Designing a minibinder against an anti-sigma factor antagonist

How does a small protein hold on to a surface that is both greasy and positively charged? That is the problem at this site on an anti-sigma factor antagonist from Streptosporangiales. Its helices present alanines, leucines and isoleucines, with arginines close by, so a binder has to cover hydrocarbon while accommodating charges that are costly to take out of water. Every structure and outcome here is computed, and the predicted effects on binding may be mistaken.

The target sequence, possibly one domain of a larger protein: MRTNNLPPPVPEAPDPVRGGPGSVAEGLTTRRLAGHTVIALHGDLDIATAPDVRERLIAALRRATAPVIIDLSGVTFCDANGLALLIAARRRARHDGLGLVLAAPRPPMVKLLRITGLHRAFTVHPTLAEARRHRKPATRPATSPTAIG

The starting binder, 92 residues long: MMSEEKFERIEAILERLIDRIAEVEDEVQAEAEFLAELAMKALRAYRDNPNEESKKDFRKIAKFVMQYLRSSKNPEIRSLARYLEEVLKILN

The predicted pose of the binder on its target:
Amino acid sequence: MRTNNLPPPVPEAPDPVRGGPGSVAEGLTTRRLAGHTVIALHGDLDIATAPDVRERLIAALRRATAPVIIDLSGVTFCDANGLALLIAARRRARHDGLGLVLAAPRPPMVKLLRITGLHRAFTVHPTLAEARRHRKPATRPATSPTAIG
Amino acid sequence: MMSEEKFERIEAILERLIDRIAEVEDEVQAEAEFLAELAMKALRAYRDNPNEESKKDFRKIAKFVMQYLRSSKNPEIRSLARYLEEVLKILN
């Protein structure tokens, strides 16, 4: 029996999204510097934005060859979808032996990380400048994260 | 204050949720499982030091995990939010 009303399959997966120039409308920018990479997140991290930001964040981490700082100073709102992005980034970095720290979370996010216990899973610096001075090298297996209280 | 029987009911629901998440084939399975384990950790912290603050902390994490699961594009994961709905109903 033939069926002739099936739509054709979508032929290919989308290409990985690379970090672009500093466009706030895209929710993520990447700067590769000597000795480290800064991935800045911008705007709201919620159900509407998280899928695109997640794919771009993972793609940036996959290409990183130096320790990564996730700059949170531009994050204006974060819900569970936003925290899942950070968890995904942590898992990818640990898988690749890549150093990863968080920088400059605004006070609502500091509280969210504390309430969820995620402050124990990440090294968190209060400013980007401090994170750059204290860049963590690639983590050897099973190293416990250090939280900043 | 949460009774031992209520704690055990909630713990069993979260254990089943974690087991169900582990069976899902999806690229965000590991994130979902991590969040559900945070809820379990918060439940046990509440049991170990029961007070209004630890109860409120558990409720916030449980609601957070429920919202995450509800927002999934994967209907299998989305359906698992009902476990947290039941937990919150039992908690009050």

The binder meets the target with its second and third helices and the loop leading into the second. That loop lies by the target's R54, the second helix crosses I87 and L118, and the third runs from I115 past A80 to I47. Each variant makes one change to the best design so far, which we call the reference.

1. We begin with S to V at position 71, in the binder's third helix, and the variant ranks far lower than the starting design. The serine touches the target's I47 and hydrogen bonds to its N81. Valine has no hydroxyl to offer, but the model cannot place this variant reliably, so we cannot say which contacts survive.

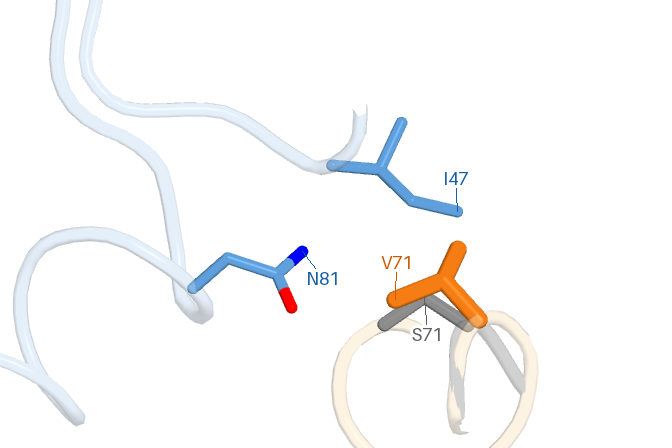
S to V at binder position 71, with the variant laid onto the earlier pose near the target's I47 and N81; in all close-ups the old side chain is gray, the new one orange and target residues blue. Throughout, dashed lines are the polar contacts of just the one model drawn; the description keeps to bonds found in a majority of the models.

2. Changing F to L at position 64, in the same helix, gives a variant that outperforms the reference in silico by a wide margin. The phenylalanine lies against the target's A80, L83 and L112, whereas leucine keeps only L112. The contacts alone don't explain the gain, though a smaller, more flexible hydrophobic group may let the helix settle more comfortably. L64 is carried forward.

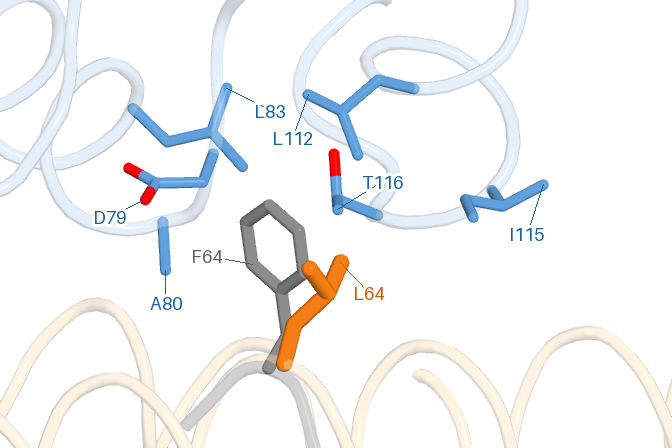
F to L at binder position 64, among the target's D79, A80, L83, L112, I115 and T116.

3. In the binder's loop, E to Y at position 27 ranks much lower. The glutamate forms a salt bridge with the target's R54, and tyrosine merely rests against that arginine. The binder's V28 also loses R54, and its E31 loses I87, which suggests that the disturbance spreads into the second helix.

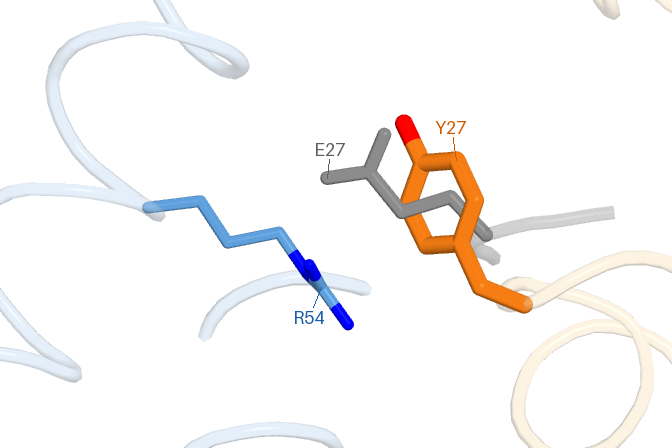
E to Y at binder position 27, beside the target's R54.

4. With E to D at position 31, in the second helix, the design underperforms heavily in silico. Glutamate does two jobs here, pairing with the target's R54 while lying against A84, I87 and A88. Aspartate pairs with R54 and R91 but gives up that packing, and the binder's V28, A30 and L35 lose their contacts too. Charge alone is apparently insufficient, and the extra methylene of glutamate seems to matter.

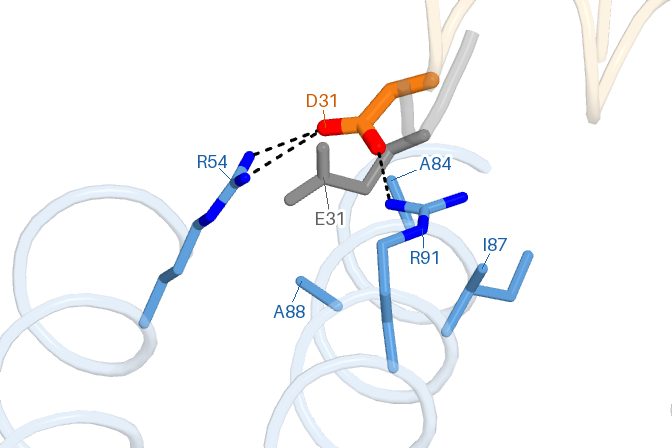
E to D at binder position 31, with the target's R54, A84, I87, A88 and R91.

5. E to W at loop position 27 also ranks far below the reference. A bulky, neutral indole cannot reproduce the glutamate's salt bridge to the target's R54. The predicted arrangement of the complex is too uncertain to tell us what the tryptophan does instead.

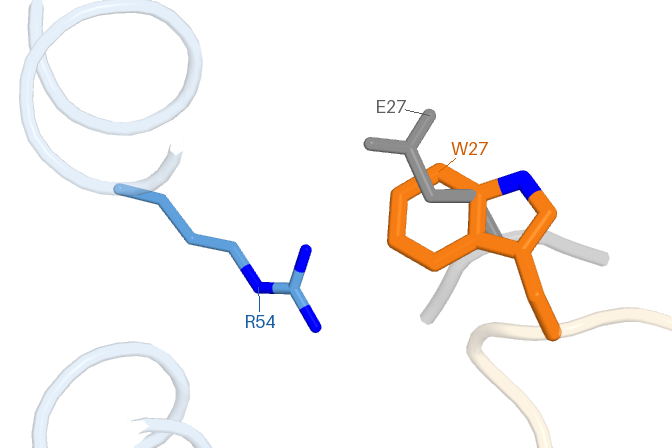
E to W at binder position 27, near the target's R54.

6. The variant with E to Q at position 27 ranks lower, though less severely than the aromatic ones. Glutamine has nearly the shape of glutamate without the charge. It only grazes the target's R54, and the binder's V28 loses hold of that arginine, so the charge probably helps keep the loop in place.

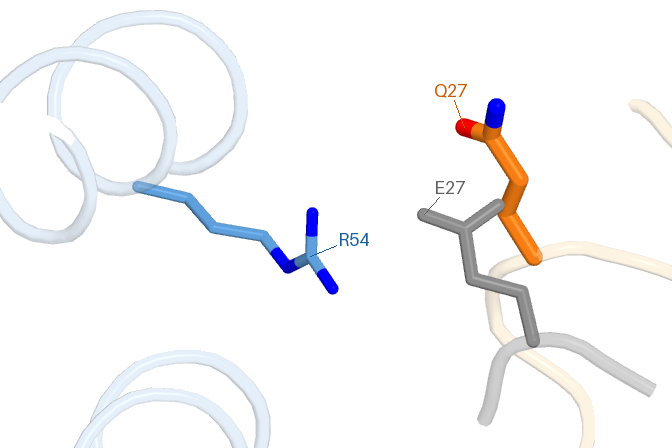
E to Q at binder position 27, next to the target's R54.

7. Back in the second helix, E to Y at position 31 underperforms the reference in silico by a long way. Tyrosine removes the charge that pairs with the target's R54 and brings a large ring to the spot over A84, I87 and A88. Crowding is plausible, but no dependable model of the complex emerges to check it.

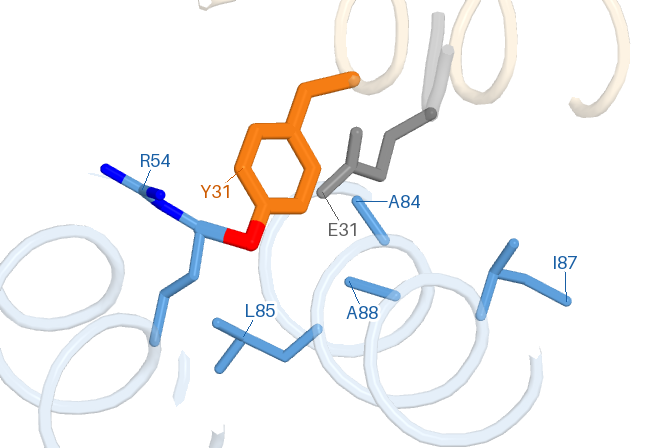
E to Y at binder position 31, with the target's R54, A84, L85, I87 and A88.

8. S to V at position 71, now in the design carrying L64, again ranks far lower. Both side chains touch the target's I47, while the binder's distant V28 loses R54. The serine has no steady hydrogen bond to N81 in this reference, so losing that bond cannot be the whole story. Valine's branched shape may suit this part of the helix poorly.

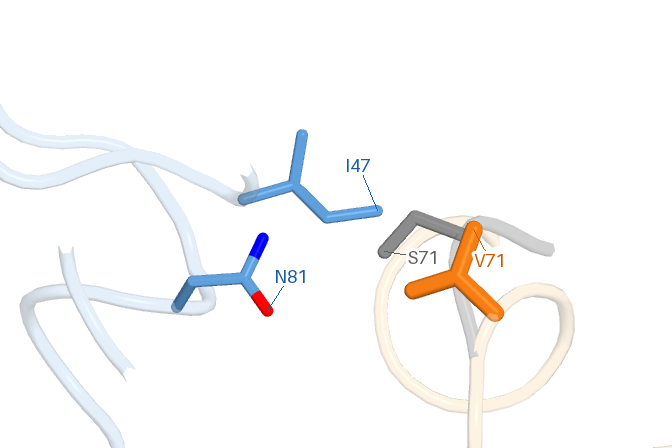
S to V at binder position 71, by the target's I47 and N81.

9. Next is D to W at position 57, in the third helix, which underperforms in silico. Aspartate lies against the target's I115, and tryptophan keeps that contact while adding a hydrogen bond to the I115 backbone. However, the binder moves on the target, its L64 reaching A80 as its I61 leaves I115. Making room for the ring may cost more than the new bond returns.

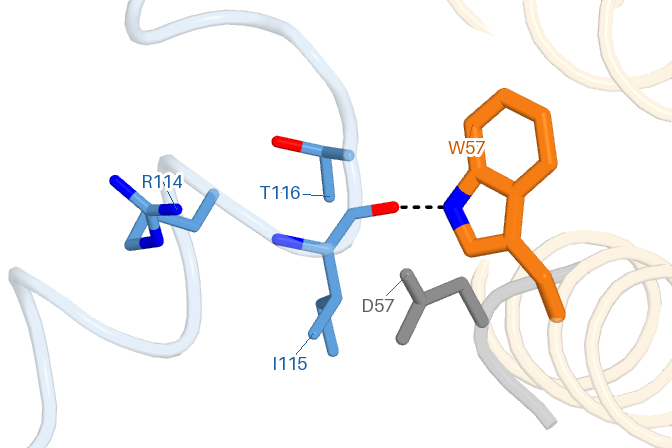
D to W at binder position 57, alongside the target's R114, I115 and T116.

10. A large drop in rank follows E to M at loop position 27. Methionine is long and flexible like glutamate, but nonpolar, and the salt bridge to the target's R54 gives way to a glancing contact. The binder's D57 also loses I115. A slender shape does not appear to be enough here.

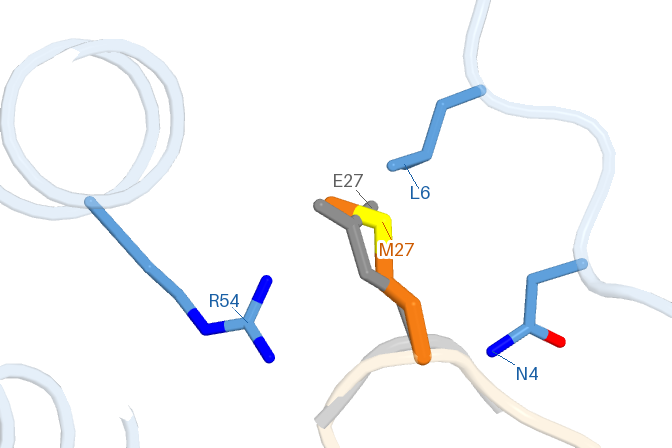
E to M at binder position 27, with the old binder laid onto the new pose near the target's N4, L6 and R54.

11. K to Y at position 60, in the third helix, outperforms the reference in silico. Lysine touches the target's I115, while tyrosine spans both I115 and L112, and the binder's L64 gains A80. The ring probably covers this hydrophobic patch better, and removing a positive charge may also suit such a basic surface. Y60 joins L64 in the new reference.

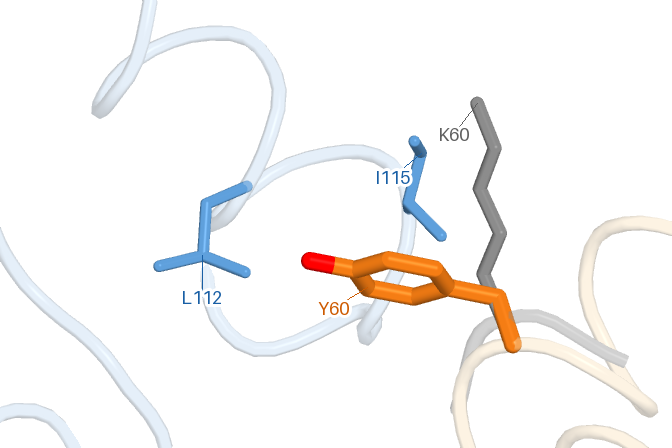
K to Y at binder position 60, with the target's L112 and I115.

12. Earlier in that helix, S to K at the binder's position 54 leaves the rank essentially unchanged. Neither side chain makes a lasting contact with the target, which probably explains the indifference. The binder's E27 packs more closely against the target's R54, to no evident benefit, and the serine stays.

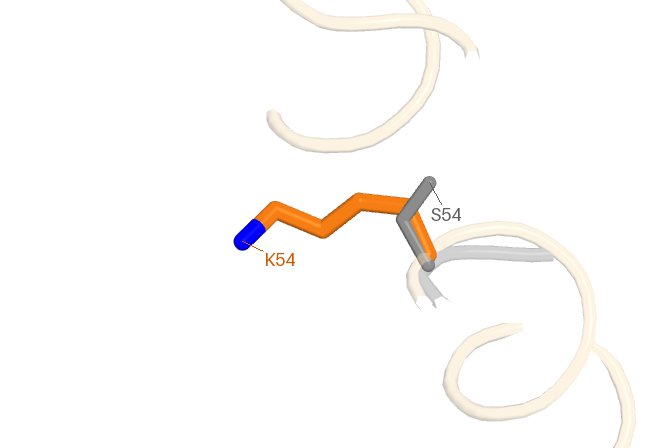
S to K at binder position 54, with no target residue close enough to be drawn.

13. With E to I at loop position 27, the variant ranks far lower. In the current reference, E27 holds the target's R54 by a backbone hydrogen bond, with no steady salt bridge, and isoleucine preserves that bond. The contacts therefore don't account for the loss. A branched, nonpolar group may simply be ill suited to a loop beside an arginine.

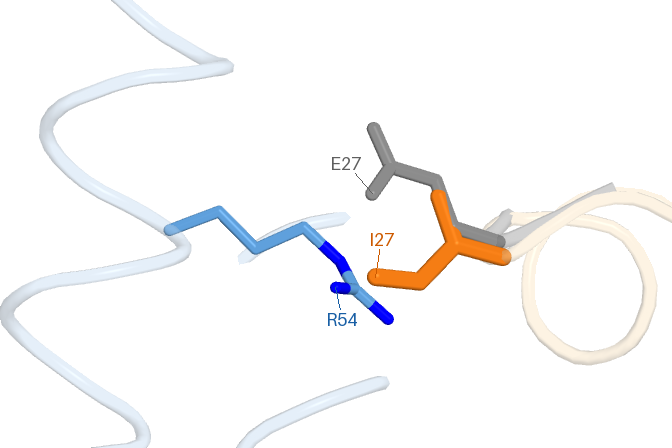
E to I at binder position 27, with the old binder laid onto the new pose by the target's R54.

14. D to E at position 57, in the third helix, ranks about level with the reference. The longer acid still touches the target's I115 and now forms a salt bridge with R114. As with tryptophan, though, the binder repositions and its I61 loses I115. Gain and disturbance may cancel, and we keep the aspartate.

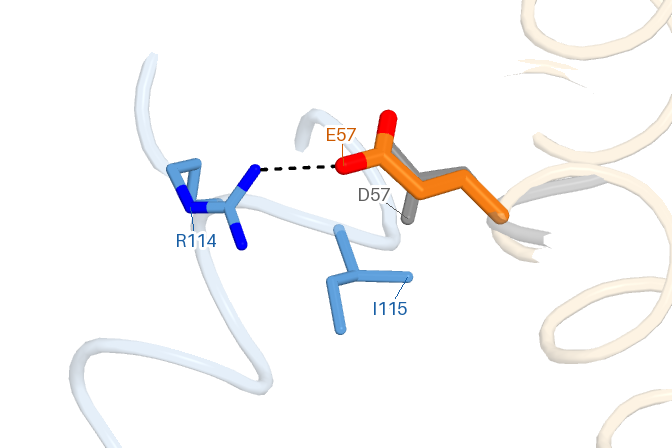
D to E at binder position 57, with the old binder laid onto the new pose near the target's R114 and I115.

15. Reversing the loop's charge, E to R at position 27, underperforms in silico. The backbone hydrogen bond to the target's R54 remains, but two positive side chains now sit close together. A new salt bridge to the target's E55 may partly offset the repulsion, and the binder's S71 regains its hydrogen bond to N81. Like glutamine, this polar residue costs less than the hydrophobic ones.

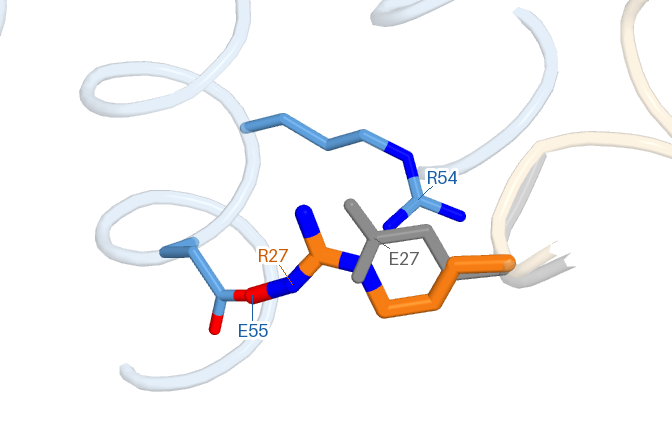
E to R at binder position 27, with the target's R54 and E55.

16. For I to M at position 61, in the third helix, the ranking hardly moves. Isoleucine touches the target's I115 and T116, whereas methionine keeps only T116, and the binder's D57 loses I115 as well. These I115 contacts seem dispensable, perhaps because Y60 already covers that residue. The change is not kept.

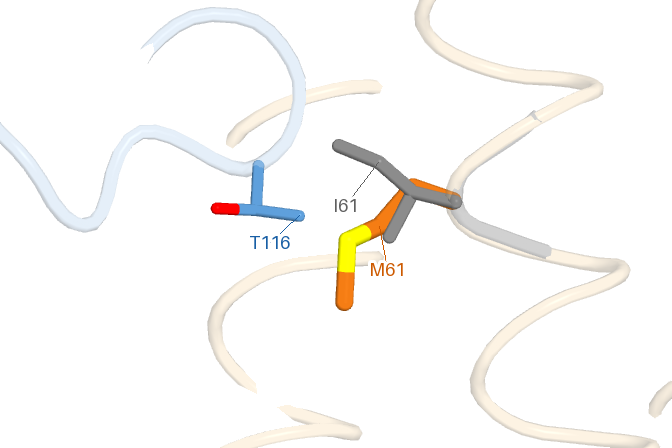
I to M at binder position 61, with the old binder laid onto the new pose beside the target's T116.

17. E to F at loop position 27 falls far below the reference in rank. The backbone hydrogen bond to the target's R54 disappears, and the ring only brushes the arginine. The binder's V28, E31 and D57 lose their packing against R54, I87 and I115, respectively. As with tyrosine, the effect seems to reach well beyond the loop.

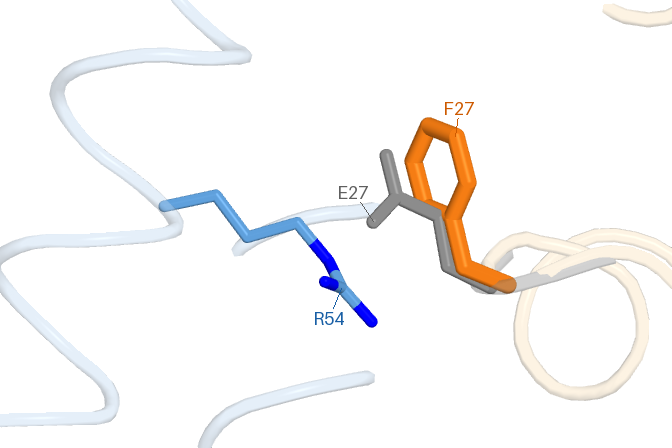
E to F at binder position 27, close to the target's R54.

18. I to T at position 61, in the third helix, ranks higher than the reference. Threonine keeps the target's T116 and lets go of I115, just as methionine does, so the contacts don't explain the difference. A smaller, partly polar side chain may fit better opposite the target's threonine. T61 is carried forward.

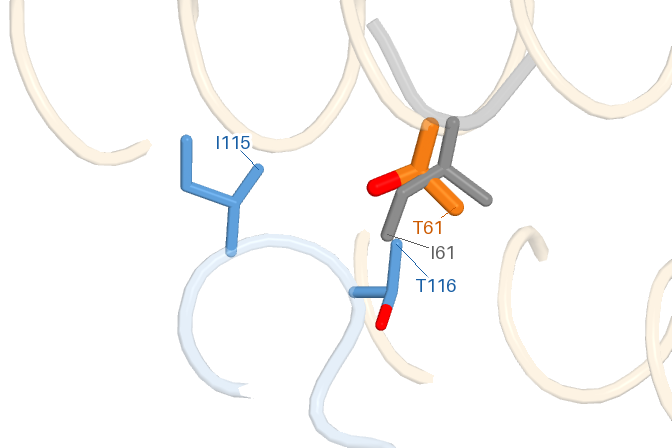
I to T at binder position 61, with the target's I115 and T116.

The best design overall combines F to L at position 64, K to Y at position 60 and I to T at position 61, all in the third helix. It ranks far higher than the starting binder, and its interface is predicted with confidence.

The final sequence: MMSEEKFERIEAILERLIDRIAEVEDEVQAEAEFLAELAMKALRAYRDNPNEESKKDFRYTAKLVMQYLRSSKNPEIRSLARYLEEVLKILN

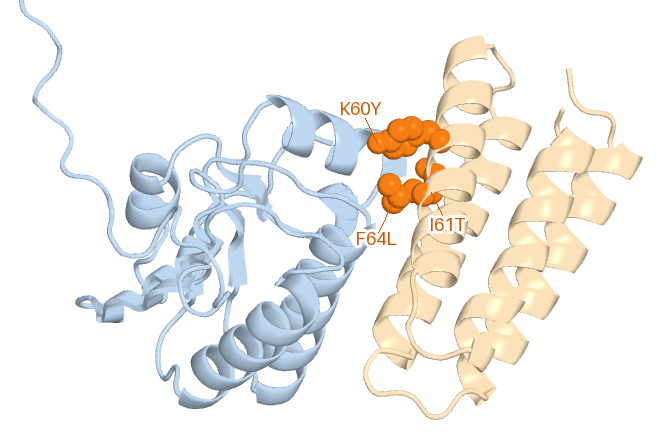
The whole final complex, with the target pale blue, the binder pale orange and the side chains that differ from the start shown as orange spheres.

So what does this target want? Around its R54, the predictions favor glutamate at binder positions 27 and 31. E31 has both the charge to pair with the arginine and the length to lie across the target's A84, I87 and A88. At position 27, every replacement tried ranks lower, the hydrophobic and aromatic ones most of all.

Along the third helix, the predictions favor carefully sized side chains: tyrosine at 60 over the target's L112 and I115, a small threonine at 61 against T116, and leucine at 64 near A80. An acid, either D or E, serves at 57, and serine is preferred at 71.

The rest of the modelled interface includes the binder's F34, L35 and L38 over the target's I87 and L118, and its Y68 over A80, N81 and A84. The binder's V28 and A30 touch R54 and R91, respectively, and its E53 pairs with R114. None of these positions is varied, so their preferences remain untested.

The predictions argue against shortening E31 or making it aromatic, and against tryptophan at 57, phenylalanine at 64 and valine at 71. They also caution against judging a change by its new bonds alone, since an added salt bridge or hydrogen bond can come at the expense of the packing around it.